Client: What is the target?

Consultant: It is a TfoX N-terminal domain-containing protein from Asticcacaulis, possibly just one domain of it. The structures and outcomes we discuss are all computed, not measured.

Client: My binder is a nanobody, and these are the sequences.

Target: MAYSDVTAMKVRDALGAVDISEKQMMGGLVFLINGNMTVSIKTLKTGVEQFMFRPGKDREDEALTIPGTRPMIHGGRRMTGFLFIDADDCDDVAFTQLLTMSRGFALLLPPK

Starting nanobody: QVQLVESGGGLVQAGGSLRLSCAASGRTSGIEQIGWFRQAPGKEREIVGAIYFDDGSKYYADSVRGRVTISRDYAQNTVYLQMNSLKPEDTAVYYCAAFQLRTDPRTGARKYYIYWGQGTQVTVSS

Computed backbone of the complex, before any changes:
Amino acid sequence: MAYSDVTAMKVRDALGAVDISEKQMMGGLVFLINGNMTVSIKTLKTGVEQFMFRPGKDREDEALTIPGTRPMIHGGRRMTGFLFIDADDCDDVAFTQLLTMSRGFALLLPPK
Amino acid sequence: QVQLVESGGGLVQAGGSLRLSCAASGRTSGIEQIGWFRQAPGKEREIVGAIYFDDGSKYYADSVRGRVTISRDYAQNTVYLQMNSLKPEDTAVYYCAAFQLRTDPRTGARKYYIYWGQGTQVTVSS
Repeated sequence: MAYSDVTAMKVRDALGAVDISEKQMMGGLVFLINGNMTVSIKTLKTGVEQFMFRPGKDREDEALTIPGTRPMIHGGRRMTGFLFIDADDCDDVAFTQLLTMSRGFALLLPPK
Repeated sequence: QVQLVESGGGLVQAGGSLRLSCAASGRTSGIEQIGWFRQAPGKEREIVGAIYFDDGSKYYADSVRGRVTISRDYAQNTVYLQMNSLKPEDTAVYYCAAFQLRTDPRTGARKYYIYWGQGTQVTVSS
């Protein structure tokens, strides 16, 4: 399994007692609020831990001002609303900001 | 413990404008955002837009983007939805919802509460 148990616990604690589910996907762990992807964690083959956050398209540009964040690119196209950051670049302030944005966005979506 | 009262709905001609209000009262500390939702007959409730209380950022659904503006009056504890260039497809009952995070001081457990208003009807005639 390619994710850190310590990092998973940090995410669980930060999300709190909302209706969270977890799925092991693509070699990492995805956290969902009411079935909507909110944040995921993965340890790459290089040993680098990586977060993916979902602030949503309206807050993506704000989130990308945080150093170390990168847009998600798929098939040469920017996938709006998602971004990556390595855990080493994601201090507690950045983590709290990105998680707050992602949680707030997920709560607006209909349950899946 | 949070009460939300929507107002400002009514009948309006296509192309017209309408401003909805969502007044929040009661135990409002810990509200992190207020969202506007709508439900047309025979359809599922859908997000219209939201305002995030941390920095005042807004979200707008694609179906209304460019035609609506959300604003907040801190003194009156009220969130507004300004709708312009209204279309018959905008006909729906509009609801506001408050998303509140509370932390139990004894255990540290955190729980989200969602409070809904009763809704206000908007009817757009052609």

Where does it sit?

Consultant: Mainly on the target helix carrying Arg103, Gly104, Phe105, Leu107 and Leu108. It also reaches Asp13 to Val18 and a charged patch of Lys57, Asp58, Arg59 and Glu62. Numbering is sequential along each chain, with no antibody scheme.

Client: Take asparagine in place of the binder's Gln33, in CDR1. The glutamine rests on target Gly104 and hydrogen-bonds to its backbone. How would you classify this mutant?

Consultant: Strongly affinity-reducing in the prediction, with no reliable pose. Asparagine keeps the amide but is one carbon shorter, so it may not reach that backbone.

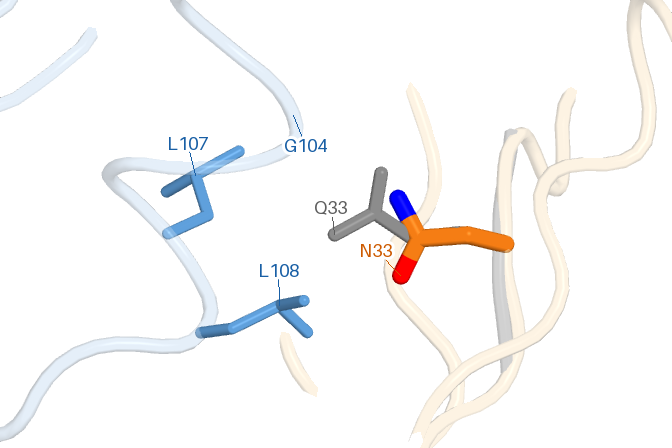
Asparagine in place of Gln33, laid onto the starting pose near Gly104, with the old side chain gray, the new one orange and target residues blue. Each close-up shows one of several predicted models, with close polar atoms joined by dashes; some don't hold up in repeat predictions, and the text doesn't count them.

Client: In CDR2, Tyr59 lies against the target's Phe105 and Leu108. Is lysine in its place worth synthesizing for tighter binding?

Consultant: No, it is predicted to bind far worse, and its placement is uncertain. A flexible, charged chain probably covers those hydrophobic residues poorly.

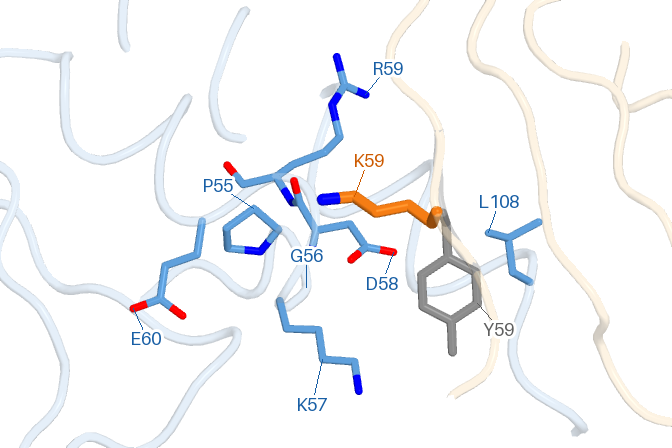
Lysine in place of binder Tyr59, laid onto the starting pose near target Asp58, Arg59 and Leu108.

Client: Rate aspartate in place of Tyr52, the CDR2 residue touching target Arg59, Gly104 and Leu108.

Consultant: It hurts predicted binding badly, and no convincing complex emerges. Aspartate could in principle pair with Arg59, but it likely leaves a gap and puts charge beside a leucine.

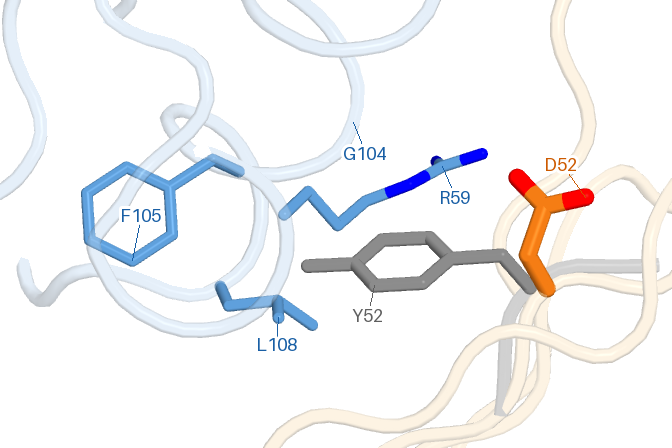
Aspartate in place of Tyr52, laid onto the starting pose near Arg59, Gly104 and Leu108.

Client: Where does valine in place of Gln33, the partner of target Gly104, land relative to the starting design?

Consultant: Far below it in predicted binding, without a dependable pose. Valine's side chain cannot hydrogen-bond, which again suggests that the link to Gly104 matters.

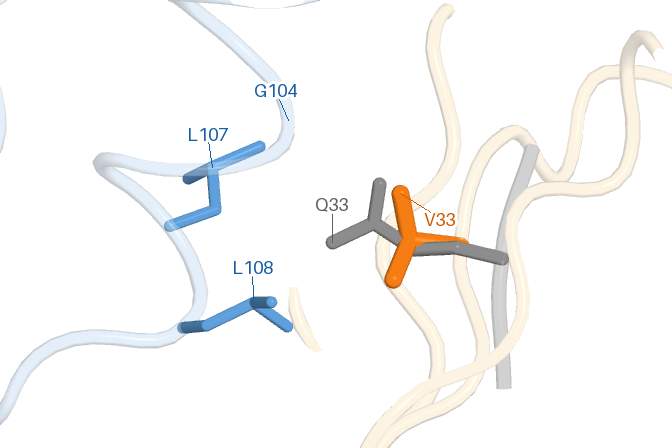
Valine in place of Gln33, with Gly104, Leu107 and Leu108.

Client: In CDR3, Tyr112 contacts target Val18, Arg103 and Leu107, and hydrogen-bonds to that arginine. If alanine in its place were the only difference, would binding remain the same?

Consultant: No, it is expected to fall sharply, and the docking becomes uncertain. A lone methyl group probably offers too little surface here.

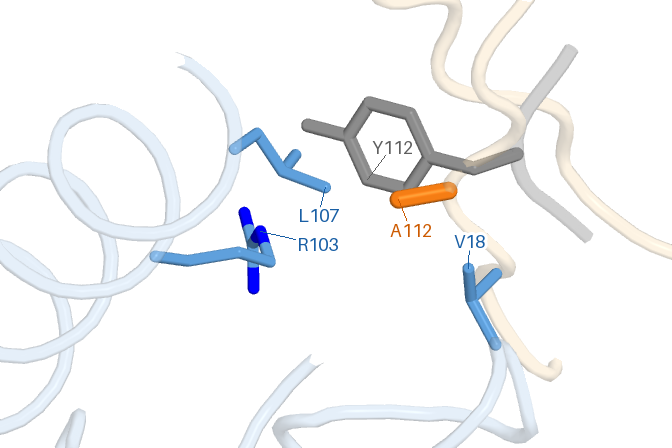
Alanine in place of Tyr112, with Val18, Arg103 and Leu107.

Client: Asp54, in CDR2, forms a salt bridge with target Arg59. How does leucine in its place change affinity?

Consultant: It probably lowers it, according to the prediction, and no trustworthy pose results. Leucine cannot supply the negative charge that the arginine seems to favor there.

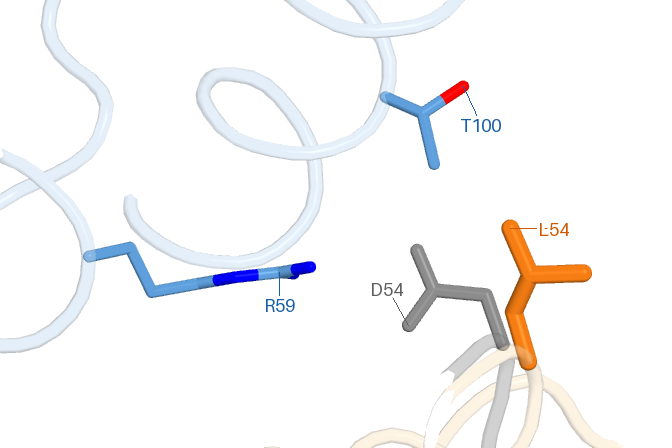
Leucine in place of Asp54, with Arg59 and Thr100.

Client: Classify glutamine in place of Tyr52, whose ring meets target Arg59, Gly104 and Leu108.

Consultant: It is predicted to be strongly affinity-reducing, with no settled binding geometry. Glutamine is uncharged, so aspartate's charge was probably not the whole problem. Both lack the broad ring.

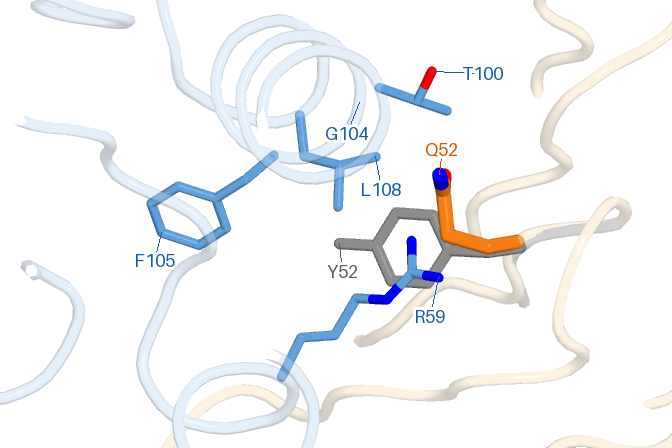
Glutamine in place of Tyr52, laid onto the starting pose near Arg59, Gly104 and Leu108.

Client: Asp55, in CDR2, makes a salt bridge with target Arg59 and sits close to target Glu62. Is serine in its place worth making?

Consultant: Yes, likely worth it: predicted binding improves greatly. Ser55 hydrogen-bonds to both Arg59 and Glu62. A neutral hydroxyl suits either charge, and presumably relieves the repulsion from the glutamate. This becomes the best design so far, and Ser55 carries forward.

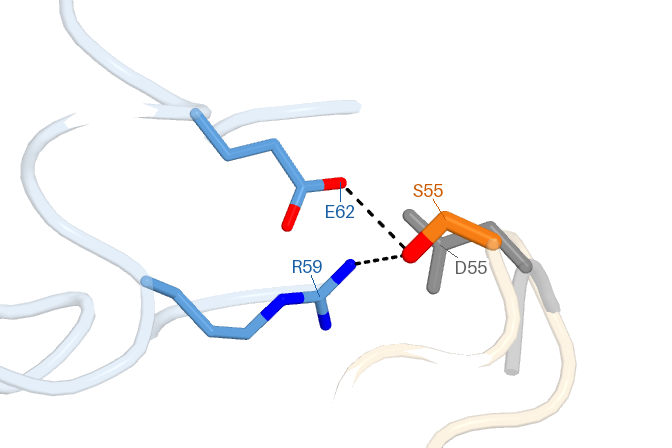
Serine in place of Asp55, with Arg59 and Glu62.

Client: Rate arginine in place of Lys111, a CDR3 residue that only grazes target Ala17.

Consultant: Neutral in the prediction, so lysine stays. The arginine finds no lasting contact and keeps the same charge, so there seems little to gain or lose.

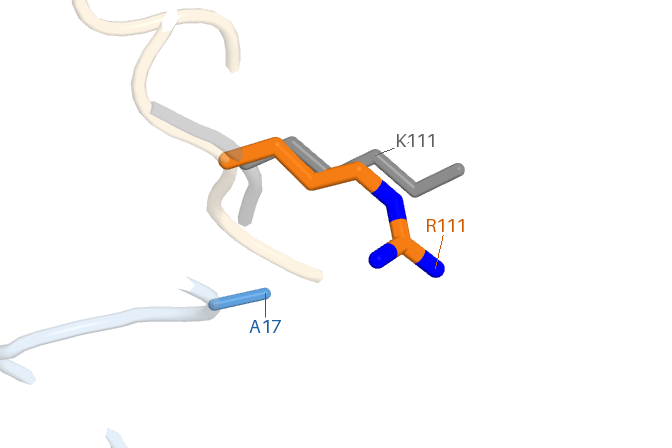
Arginine in place of Lys111, with Ala17.

Client: The binder's Asp104, also in CDR3, has no consistent target contact. Where does asparagine in its place land against the best design so far?

Consultant: On par, as modelled, and it is not kept. Asparagine also stays clear of the target. A backbone hydrogen bond between binder Arg110 and target Ala17 disappears, apparently at little cost.

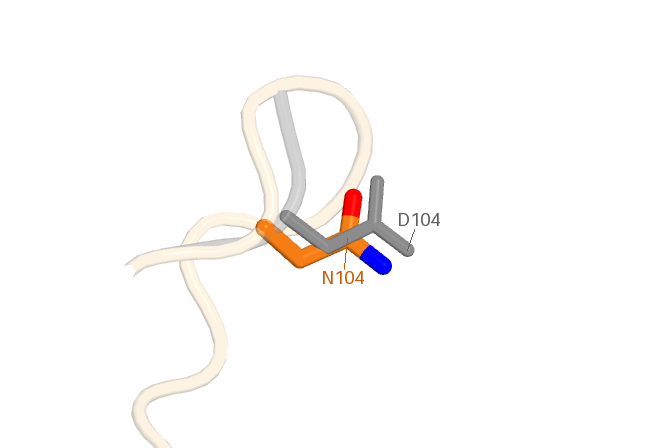
Asparagine in place of binder Asp104, with no target residue close enough to draw.

Client: Suppose valine in place of Tyr112 were the only difference from the best design so far. The tyrosine touches target Val18, Arg103 and Leu107. Would binding remain the same?

Consultant: No, it is predicted to increase. Val112 nestles against Gly16, Ala17 and Leu107, and its backbone hydrogen-bonds to that of Gly16. Binder Leu101 also gains contact with Arg103. Valine may be compact enough to let the loop settle closer while supplying bulk that alanine lacked, though alanine appeared only without Ser55. The best design so far now carries Ser55 and Val112.

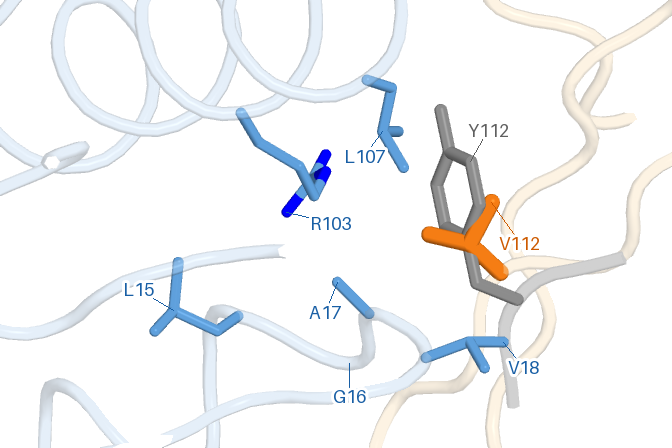
Valine in place of Tyr112, with Gly16, Ala17, Val18, Arg103 and Leu107.

Client: In that design, CDR3's Arg110 leans on target Ala14. How does proline in its place change affinity?

Consultant: The prediction suggests little change, so arginine stays. Proline touches Asp13, Ala14 and Gly16 and makes a backbone hydrogen bond with Ala17. These added contacts bring no evident benefit, and the arginine's charge appears dispensable.

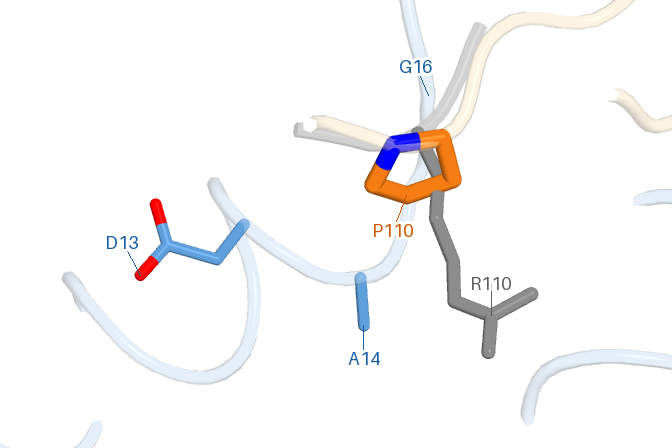
Proline in place of Arg110, with Asp13, Ala14 and Gly16.

Client: Classify phenylalanine in place of binder Tyr59, which covers target Phe105 and Leu108.

Consultant: Neutral for predicted affinity, and not adopted. Phenylalanine covers the same residues. Taken with the lysine mutant, this suggests that the ring matters and the hydroxyl adds little.

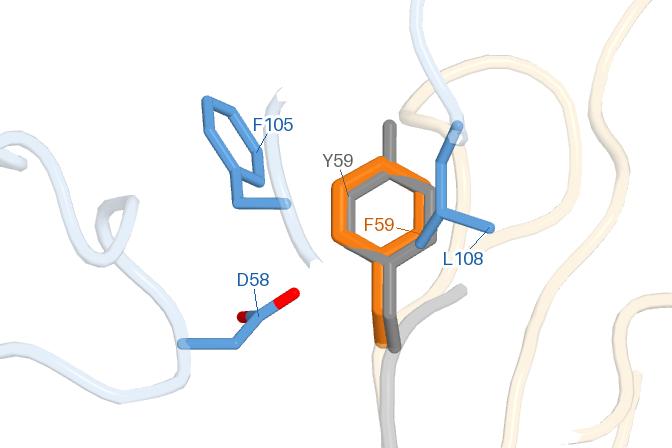
Phenylalanine in place of binder Tyr59, with Asp58, Phe105 and Leu108.

Client: With Val112 present, Lys111 just brushes target Gly16. Is arginine in its place worth synthesizing now?

Consultant: Probably not; computed binding looks unchanged, so lysine remains. Arginine also just brushes Gly16. The backbone of binder Tyr60 gains a hydrogen bond to target Asp58, with no clear effect.

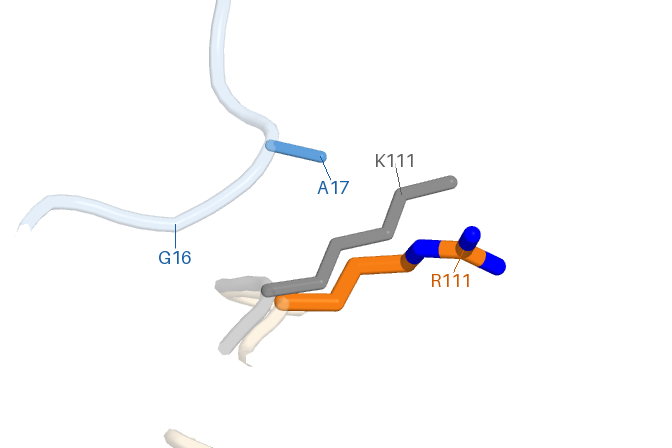
Arginine in place of Lys111, with Gly16 and Ala17.

Client: Rate valine in place of Gln33 in the best design so far, where glutamine still hydrogen-bonds to target Gly104.

Consultant: It hurts predicted binding. Valine touches Gly104 but loses the hydrogen bond, and binder Phe99 loses contact with Leu108. Binder Asp54 picks up target Thr100, seemingly without compensating. Both swaps at this position point to a need for glutamine's reach and amide together.

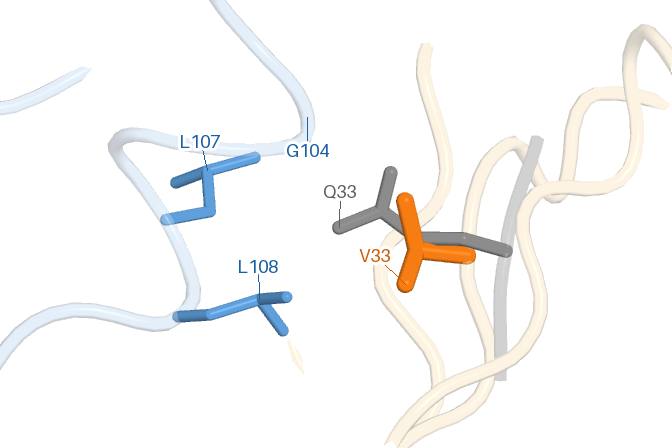
Valine in place of Gln33, with Gly104, Leu107 and Leu108.

Client: Arg106, in CDR3, has no regular contact with the target. Where does valine in its place land?

Consultant: Level with the best design so far in the prediction, so it is left out. Valine finds no partner either, which may explain the tolerance, although binder Val112 loses its contact with Leu107.

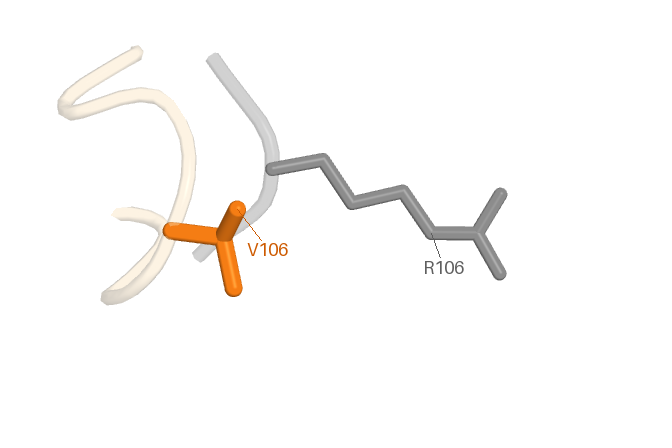
Valine in place of Arg106, with no target residue close enough to draw.

Client: If leucine in place of Tyr52 were the only difference, would binding remain the same? The tyrosine still spans target Arg59, Gly104 and Leu108.

Consultant: No, it is expected to decrease. Leucine touches Arg59 and Met101 but leaves Gly104 and Leu108. Binder Gln33 gains contacts with Arg59 and Leu108, and binder Tyr59 with Asp58. However, Asp54 loses its salt bridge to Arg59, and Ser55 its hydrogen bond to it. The tyrosine may therefore help hold that arginine against CDR2.

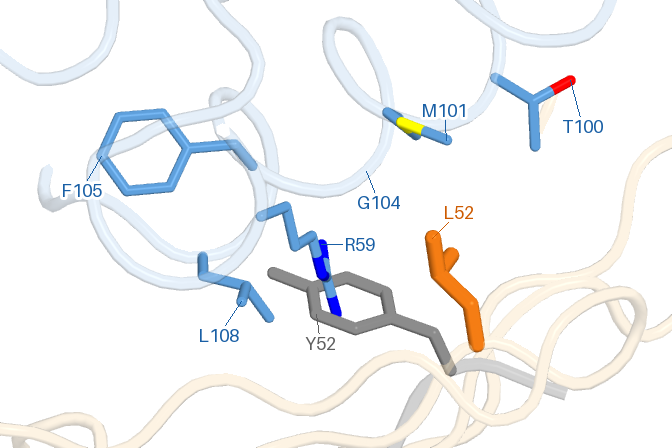
Leucine in place of Tyr52, with Arg59, Met101, Gly104 and Leu108.

Client: Ser55 hydrogen-bonds to target Arg59 and Glu62. How does aspartate in its place change affinity?

Consultant: It probably lowers it, going by the prediction, so serine stays. The salt bridge with Arg59 returns, but so does the negative charge beside Glu62. That pairing appears to be worth less than serine's fit with both neighbors.

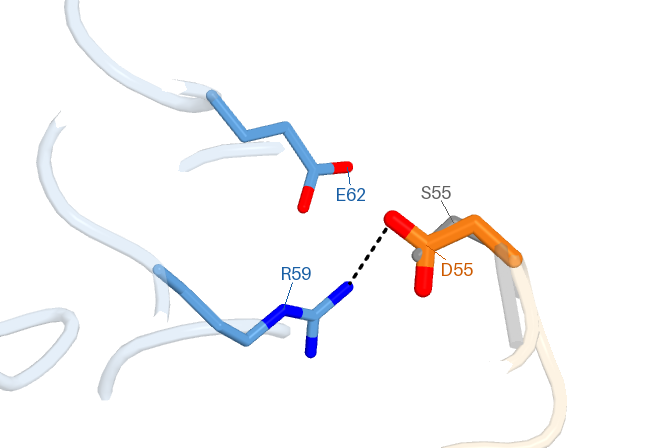
Aspartate in place of Ser55, with Arg59 and Glu62.

Client: Classify valine in place of Tyr52, with its contacts to target Arg59, Gly104 and Leu108.

Consultant: Strongly affinity-reducing, as modelled. Valine reaches only Arg59. Binder Gln33 gains contact with Leu108, but the Asp54 salt bridge and Ser55's hydrogen bond to Glu62 are lost. Hydrophobic character alone seems unable to replace the ring's size and shape.

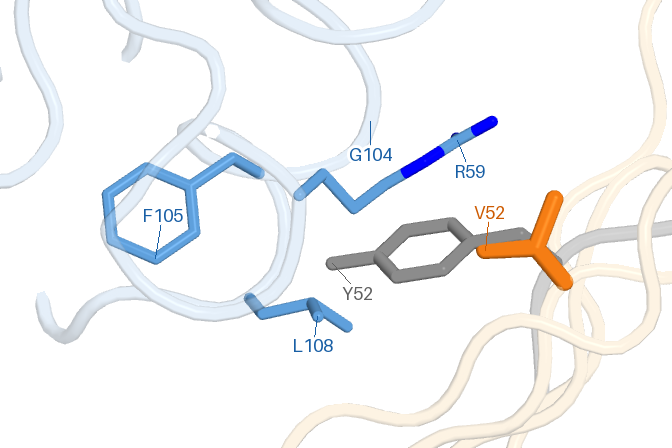
Valine in place of Tyr52, with Arg59, Gly104 and Leu108.

Client: Which design is best overall?

Consultant: The one with serine in place of Asp55 and valine in place of Tyr112. It is predicted to bind far better than the start, with a confidently modelled interface.

Its sequence is: QVQLVESGGGLVQAGGSLRLSCAASGRTSGIEQIGWFRQAPGKEREIVGAIYFDSGSKYYADSVRGRVTISRDYAQNTVYLQMNSLKPEDTAVYYCAAFQLRTDPRTGARKVYIYWGQGTQVTVSS

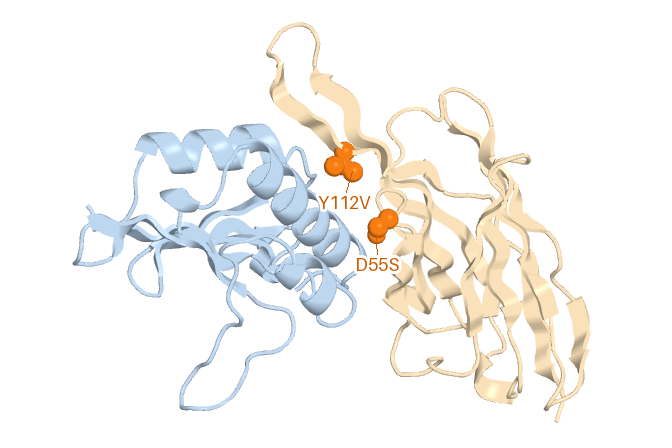
The whole final complex, with the target pale blue, the binder pale orange and the changed side chains, Ser55 and Val112, as orange spheres.

Client: So what does this target want from a binder?

Consultant: The predictions favor aromatic cover for its helix: tyrosine at binder position 52, and tyrosine or phenylalanine at 59. Gln33 supplies a long polar side chain that reaches the target's Gly104 backbone. Binder Ile47, Ala50 and Phe99 also surround Leu108, while Glu32, Asp62 and Arg65 form salt bridges with target Arg103, Lys57 and Asp58, respectively, though no swap probes these.

Near target Arg59 and Glu62, the predictions favor aspartate at binder position 54 and a neutral hydroxyl at 55. At 112 they favor compact, hydrophobic valine against target Gly16, Ala17 and Leu107. The swaps at binder positions 104, 106, 110 and 111 make little difference. They argue against losing the ring at 52 or 59, shortening 33, putting leucine at 54 or negative charge at 55, and trimming 112 down to alanine.